Researcher: The target is HPr, a phosphocarrier protein from an unclassified Planctomycetota bacterium, and our sequence may be just one domain of it. The site is a mostly helical surface with flanking loops. The binder is a nanobody, with residues numbered sequentially along each chain.

Target: MEAKAVVQSAQGLHVRPARIVWENARRFDAEIRIRKGHRDFDVKSIFDIMELDAAKGTELTVRARGADAKKAVNVLVGLIGTDLDAVP

Starting nanobody: QVQLQESGGGLVQPGGSLRLSCAASGFTFSNYAMGWFRQAPGKEREFVAASSWSSGSTNYADSVKGRFTISTDNAKNTVYLQMNSLNSGDTAVYYCAADVGGLPGDTGPLFYLYWGQGTQVTVSS

Here is the predicted structure of the unmutated complex.
Amino acid sequence: MEAKAVVQSAQGLHVRPARIVWENARRFDAEIRIRKGHRDFDVKSIFDIMELDAAKGTELTVRARGADAKKAVNVLVGLIGTDLDAVP
Amino acid sequence: QVQLQESGGGLVQPGGSLRLSCAASGFTFSNYAMGWFRQAPGKEREFVAASSWSSGSTNYADSVKGRFTISTDNAKNTVYLQMNSLNSGDTAVYYCAADVGGLPGDTGPLFYLYWGQGTQVTVSS
Repeated sequence: MEAKAVVQSAQGLHVRPARIVWENARRFDAEIRIRKGHRDFDVKSIFDIMELDAAKGTELTVRARGADAKKAVNVLVGLIGTDLDAVP
Repeated sequence: QVQLQESGGGLVQPGGSLRLSCAASGFTFSNYAMGWFRQAPGKEREFVAASSWSSGSTNYADSVKGRFTISTDNAKNTVYLQMNSLNSGDTAVYYCAADVGGLPGDTGPLFYLYWGQGTQVTVSS
């Protein structure tokens, strides 16, 4: 299961948006990865998601496999495509 | 774009009832969970109740079980919170929120992407 998303968080996927993505990813029974350029990141690894640090406008590929793969891709694409700095 | 608007707050006597409404628009995912949170002055926002939009599965904070009922009306894209047997501890701003993950059992506010503006509920004799 795979889909593309463009980062919409005003300051990119920095600390707070990255934590929101990571917290939501952990809810799903799936292996979830994000590709940025040639690099591949495990979304369930807090260290990987912090290192990702994608700027606003960066195109990412969200890929998942497992029982919750479709739901996980849909949710994470939605989060990446939202300005998470505007969320309380 | 998802928008949430609460209504129905007000002043009520202890033991009284209120029904809060939350109108949802721009909603494109049937798998959302709809939730209610509340925040008293000087306190953190706390979970009250949630319902899965598609399955009707629900979850309630222990402090409101048996007194509050969450429900939905799909035809009106509206979520309700029926609040009975109100007491002074229920005084707060009540927020409607939507969880894109659709899991009412997960009560953390970071799971809720969309939020309404809040409606004040005051329980006072």

How do they meet?

Modeller: Mainly through the nanobody's CDR3 loop. Its D99 and D106 form salt bridges with the target's R27, which L103 and F111 also lie against. Its V100, L110 and L113 cover hydrophobic spots, and framework W115 rests on the target's P88. All structures and outcomes here are computed predictions, untested by experiment.

Researcher: Every swap is in the nanobody, and each mutant is compared with the working design, the best so far. Take L103F+F111S. L103 rests on the target's R27, and F111 on E23, N24 and R27. Improvement or regression?

Modeller: A predicted regression, with no reliable pose. Serine gives up a broad ring surface, which may matter, but the two swaps can't be separated here.

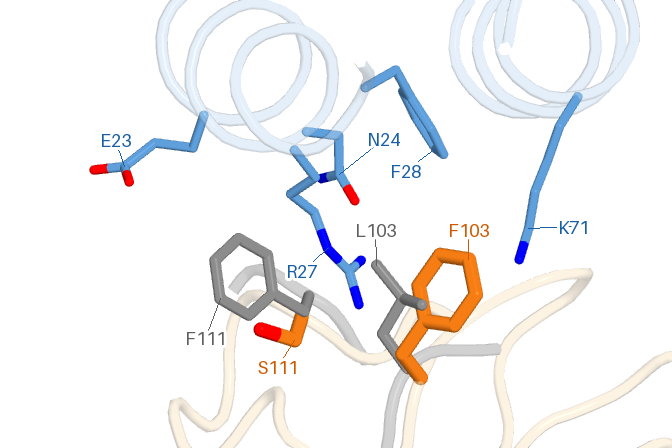
L103F+F111S overlaid on the earlier pose near target E23, N24, R27 and F28, with old side chains gray, new ones orange and target residues blue. Dashes in these pictures mark polar contacts in a single prediction; the text follows the consensus of the predictions, so the two can differ.

Researcher: G101 grazes the target's R27, F28, K71 and V75. Could G101D weaken the interaction?

Modeller: Yes, the prediction is weaker, and the placement becomes uncertain. Nearby positive charges might seem to invite aspartate, but there may be no room for it.

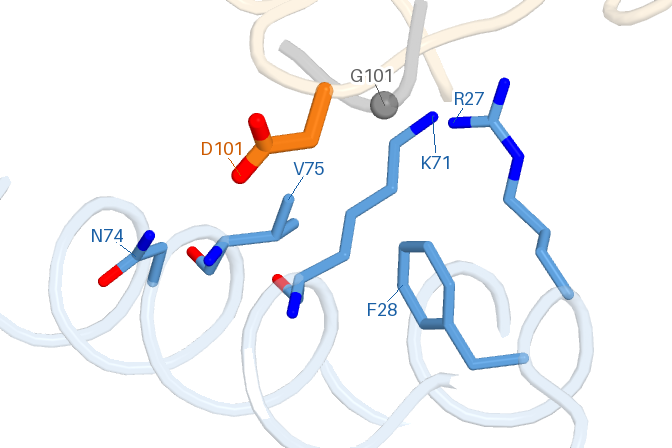
G101D overlaid on the earlier pose, near target R27, F28, K71 and V75.

Researcher: G101H+F111Y changes that glycine and the ring lying on the target's E23, N24 and R27. Is binding impaired?

Modeller: Yes, in the model, which finds no convincing pose. Histidine adds bulk and tyrosine a hydroxyl, and either could be responsible.

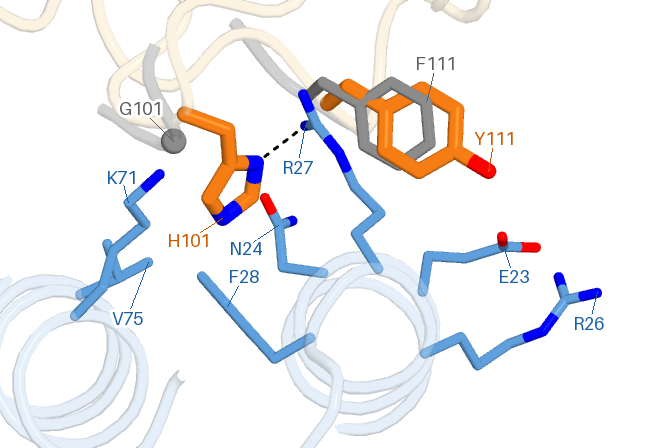
G101H+F111Y among target E23, N24, R27, F28 and K71.

Researcher: G102Y+F111Y pairs the same ring swap with one at G102, which just brushes the target's R27. Better or worse?

Modeller: Predicted worse, without a settled pose. Replacing glycine may restrict the loop's shape, though neither swap is isolated.

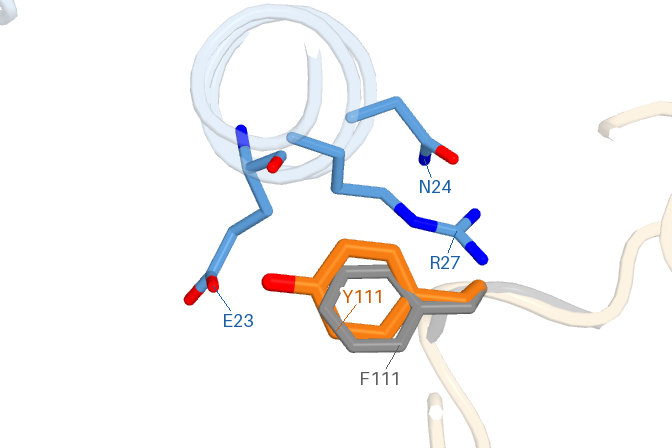
F111Y overlaid on the earlier pose, beside target E23, N24 and R27.

Researcher: Could L103A, trimming the leucine that lies on the target's R27, weaken the interaction?

Modeller: Yes, it likely does, and the docking becomes unreliable. Arginine's long side chain offers a packing surface, which alanine is probably too short to cover.

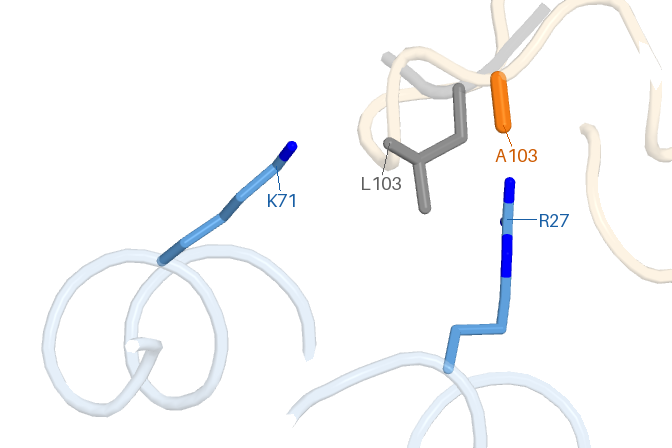
L103A near target R27 and K71.

Researcher: G101L+L113F alters the glycine near the target's F28 and V75, and the leucine against L79 and T82. Is binding impaired?

Modeller: Impaired, by prediction, with no dependable pose. Both swaps add hydrophobic bulk, which may not fit at one or both positions.

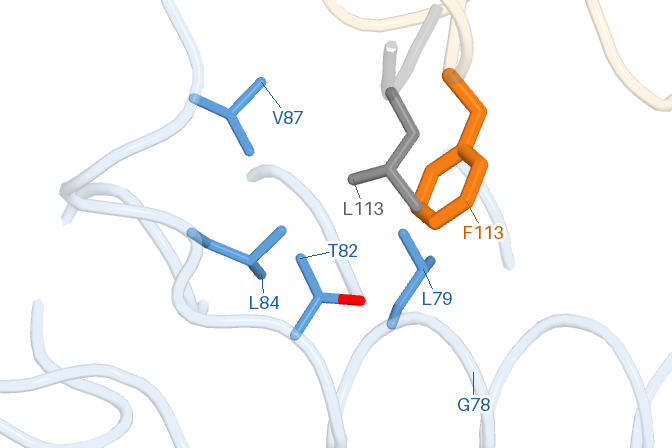
L113F near target L79, T82, L84 and V87.

Researcher: Is G101N, alone at that lightly touching glycine, an improvement or a regression?

Modeller: A computed regression, again without a firm placement. Neutral asparagine loses as aspartate does, so charge alone is an unlikely explanation. The loop may need glycine's small size or backbone freedom.

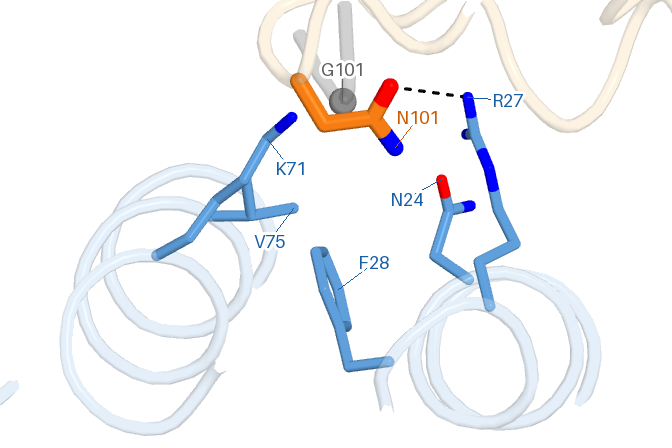
G101N among target R27, F28, K71 and V75.

Researcher: In L110Y+F111Y, the leucine sits on the target's I20 and the phenylalanine on E23, N24 and R27. Could this weaken the interaction?

Modeller: Unlikely; predicted binding stays similar, and the working design stands. The pose shifts, with Y110 skimming the target's E23 and Y111 resting on R27. Nanobody F29 and Y114 gain the target's L79 and V87, respectively, while V100 leaves V75 and L113 leaves L79 and T82. Gains and losses seem to cancel.

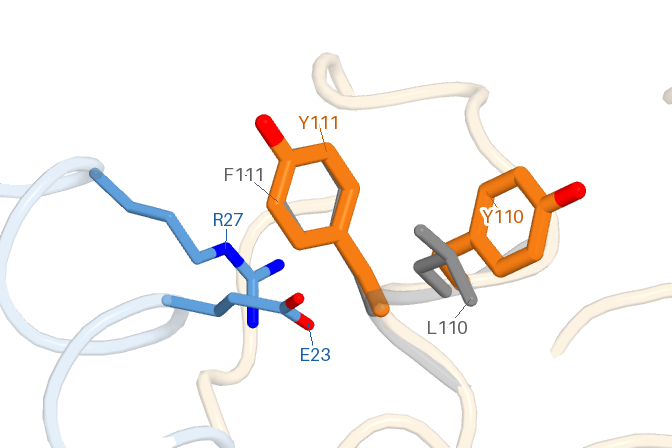
L110Y+F111Y beside target E23 and R27, with the old binder overlaid on the new pose.

Researcher: G101N+Y114S combines the glycine near the target's K71 with a tyrosine that only grazes T82. Is binding impaired?

Modeller: Yes, the model expects so and cannot place it reliably. G101N already loses alone, and Y114S doesn't rescue it.

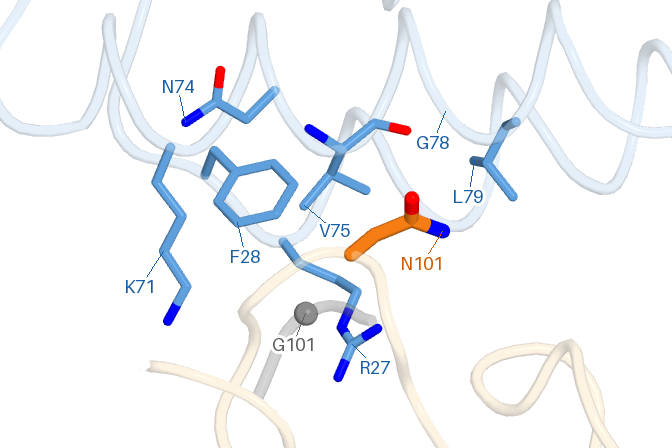
G101N overlaid on the earlier pose, near target R27, F28, K71 and V75.

Researcher: L103F+L113T replaces the leucines on the target's R27 and on its L79 and T82. Gain or loss?

Modeller: A predicted loss, with the pose in doubt. Threonine is shorter and more polar, plausibly a poor match for the target's L79, but the blame can't be assigned.

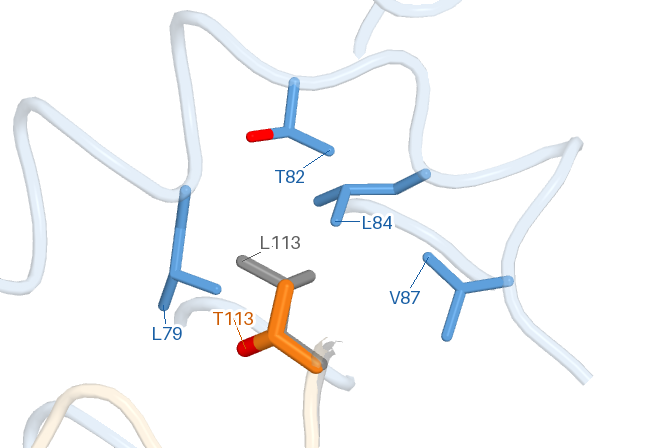
L113T overlaid on the earlier pose, near target L79, T82 and V87.

Researcher: Could L110E, replacing the leucine on the target's I20, weaken the interaction?

Modeller: Yes, that is the expectation, and no clear pose emerges. Glutamate would put a charge against hydrophobic I20 and close to the target's acidic E23.

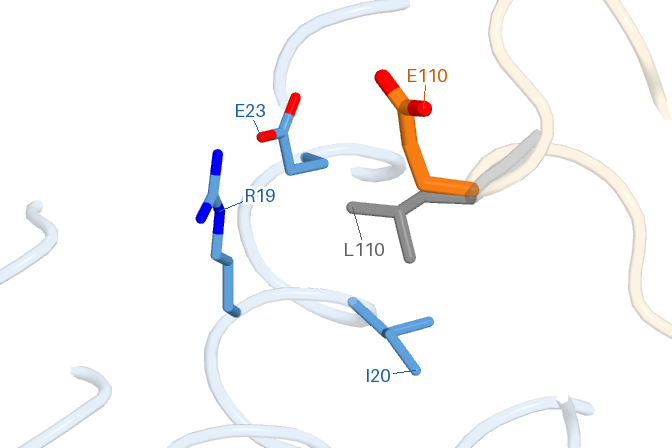
L110E overlaid on the earlier pose, near target R19, I20 and E23.

Researcher: G108 has no lasting contact with the target. Does G108R impair binding?

Modeller: Not at all; predicted binding is enhanced, and this becomes the working design. R108 makes no steady contact either. Nanobody V100 moves from the target's V75 to L79, D106 stops packing against R27, and L113 leaves T82. These contacts don't explain the gain.

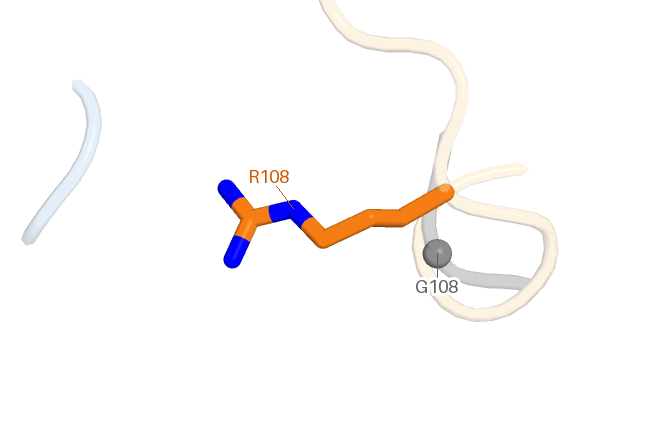
G108R, with no target residue close enough to draw.

Researcher: With G108R in place, L113 lies against the target's V87. Is L113E an improvement or a regression?

Modeller: A large predicted regression, with no trustworthy pose. A carboxylate is costly to bury, so it probably suits this hydrophobic patch badly.

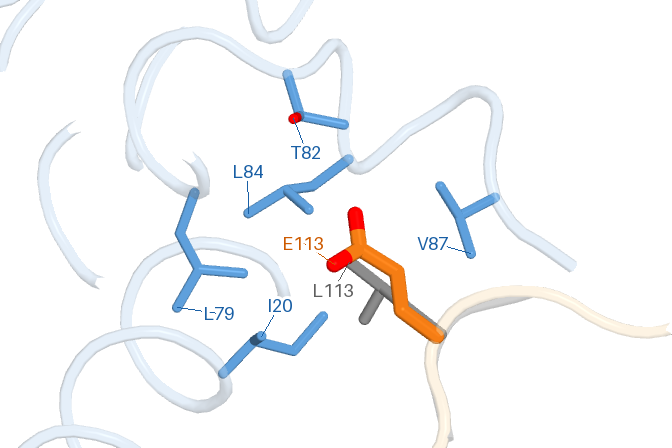
L113E overlaid on the earlier pose, near target L79, L84 and V87.

Researcher: V100 now rests on the target's L79, and L103 on R27. Could V100P+L103F weaken the interaction?

Modeller: Unlikely; the model has it much stronger, so both swaps join the working design. The pose shifts. F103 lies against the target's R27 and F28, while P100 only brushes V75. The nanobody's G101 backbone hydrogen-bonds to K71, R108 forms a salt bridge with E23, and D106 packs against R27 again, though F29 leaves the target's G78.

Proline may set the loop's shape while the ring covers more surface. Neither swap gets sole credit, and the earlier losing mutants containing L103F suggest that context matters.

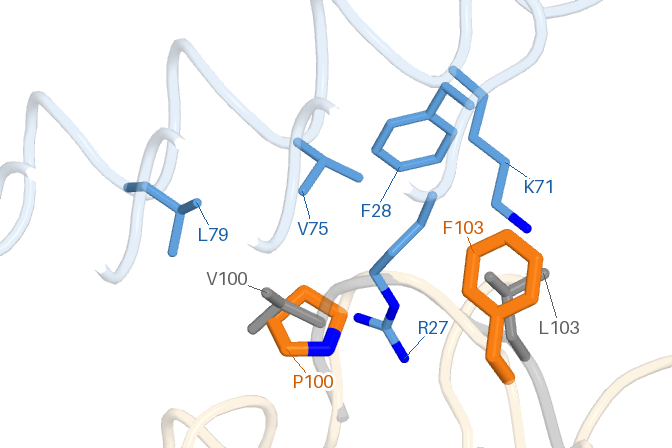
V100P+L103F near target R27, F28, K71 and V75.

Researcher: In this pose, L110 lies against the target's R19, I20 and E23. Is binding impaired by L110A?

Modeller: Yes, severely, according to the prediction. A110 holds no steady contact. The nanobody's G102 backbone gains a hydrogen bond to the target's K71, but the R108 bridge to E23 goes, as does the packing of D106 on R27 and L113 on L79. Leucine's bulk seems to brace the wider interface.

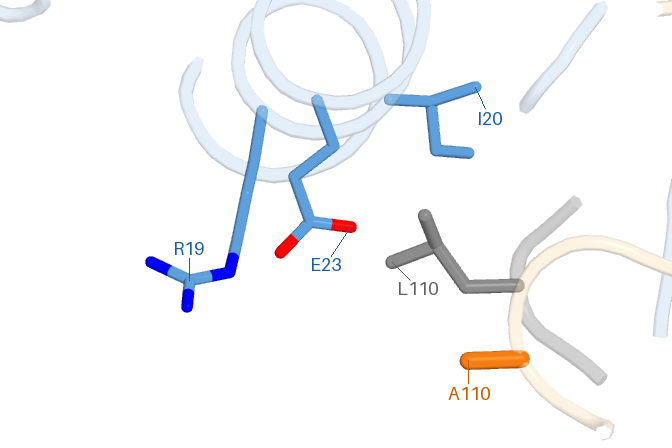
L110A beside target R19, I20 and E23.

Researcher: L113 now sits on the target's L79 and T82. Does L113Y come out ahead or behind?

Modeller: Far behind in predicted binding, and its placement is unreliable. Tyrosine may be too bulky or its hydroxyl too polar. With glutamate losing too, this spot appears selective for leucine's shape and hydrophobicity.

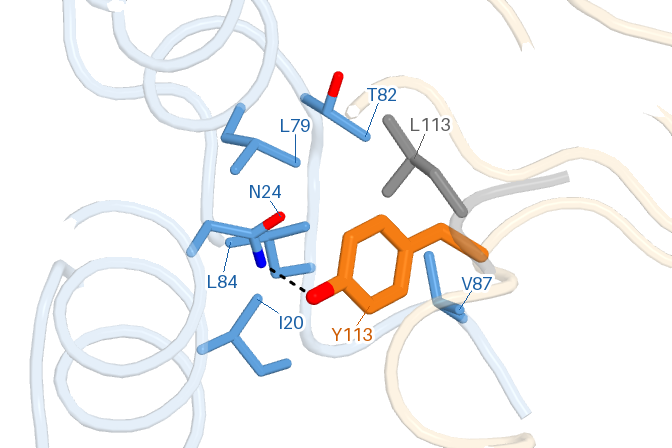
L113Y near target L79, T82, L84 and V87.

Researcher: F103 covers the target's R27 and F28, and F111 covers E23, N24 and R27. Could F103Y+F111M weaken the interaction?

Modeller: Yes, the expected weakening is large, with no credible pose. One ring gains a hydroxyl and the other becomes a flexible chain. Either could disturb the packing around the target's R27.

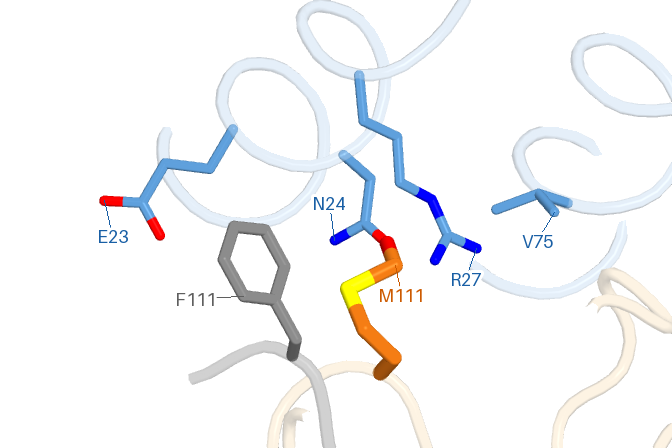
F111M beside target E23, N24 and R27.

Researcher: N31, in CDR1, lightly touches the target's K71. Is binding impaired by N31D?

Modeller: No, it's enhanced in the model, and the swap enters the working design. D31 forms a salt bridge with K71. Aspartate keeps nearly the same shape while adding a complementary charge, which probably explains the gain.

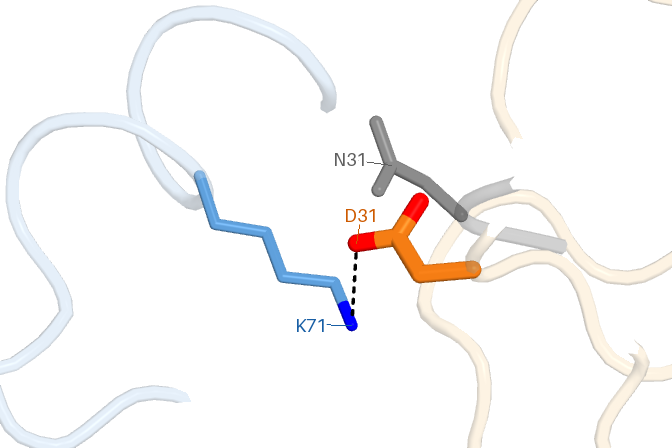
N31D beside target K71.

Researcher: L110 rests on the target's I20 and E23. Is L110I an improvement or a regression?

Modeller: Neither; it's predicted to perform on par, so leucine stays. Isoleucine touches the same residues, suggesting that hydrophobic bulk matters more here than exact branching.

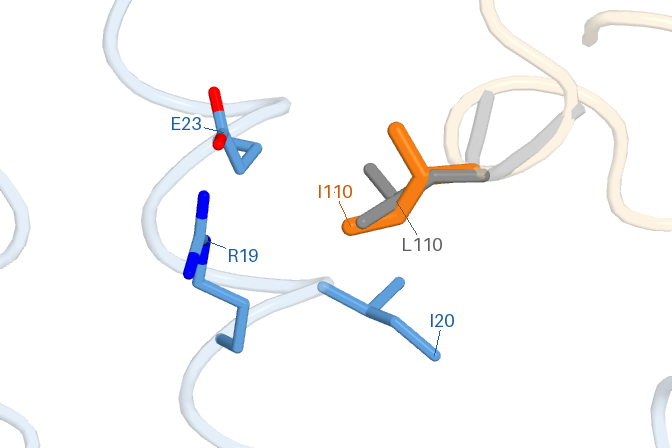
L110I beside target R19, I20 and E23.

Researcher: Which design is best overall?

Modeller: The one carrying N31D+V100P+L103F+G108R. Its modelled interface is confident, and its predicted binding is far better than the starting nanobody's.

Final nanobody: QVQLQESGGGLVQPGGSLRLSCAASGFTFSDYAMGWFRQAPGKEREFVAASSWSSGSTNYADSVKGRFTISTDNAKNTVYLQMNSLNSGDTAVYYCAADPGGFPGDTRPLFYLYWGQGTQVTVSS

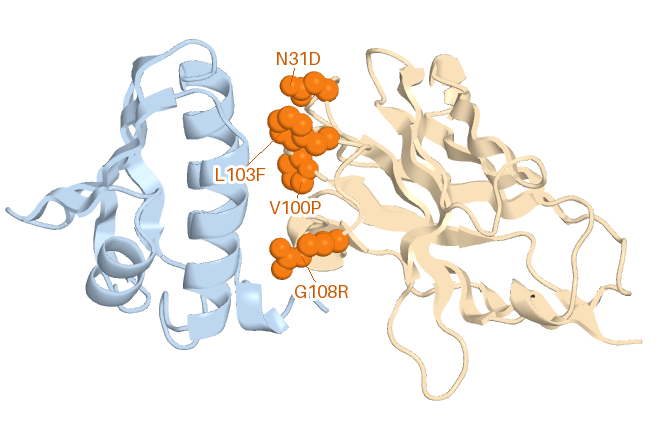
The final complex, with the target pale blue, the binder pale orange and side chains that differ from the start as orange spheres.

Researcher: So what does this target want from a binder?

Modeller: The predictions favor surrounding the target's R27 with acids and rings: nanobody D99 and D106 for salt bridges, and F103 and F111 for packing, with F103 also reaching the target's F28. That ring's gain comes together with proline at 100.

They also favor complementary charges nearby. Nanobody D31 pairs with the target's K71, which also bonds to the G101 backbone. Nanobody R108 pairs with the target's E23, although it sits near the like-charged R19.

For the hydrophobic spots, they favor leucine or isoleucine at 110 over the target's I20, and leucine at 113 over L79 and T82, with W115 staying on P88. They argue against adding a side chain at 101, shrinking 103 or 110 to alanine, putting glutamate at 110 or 113, or enlarging 113 to tyrosine.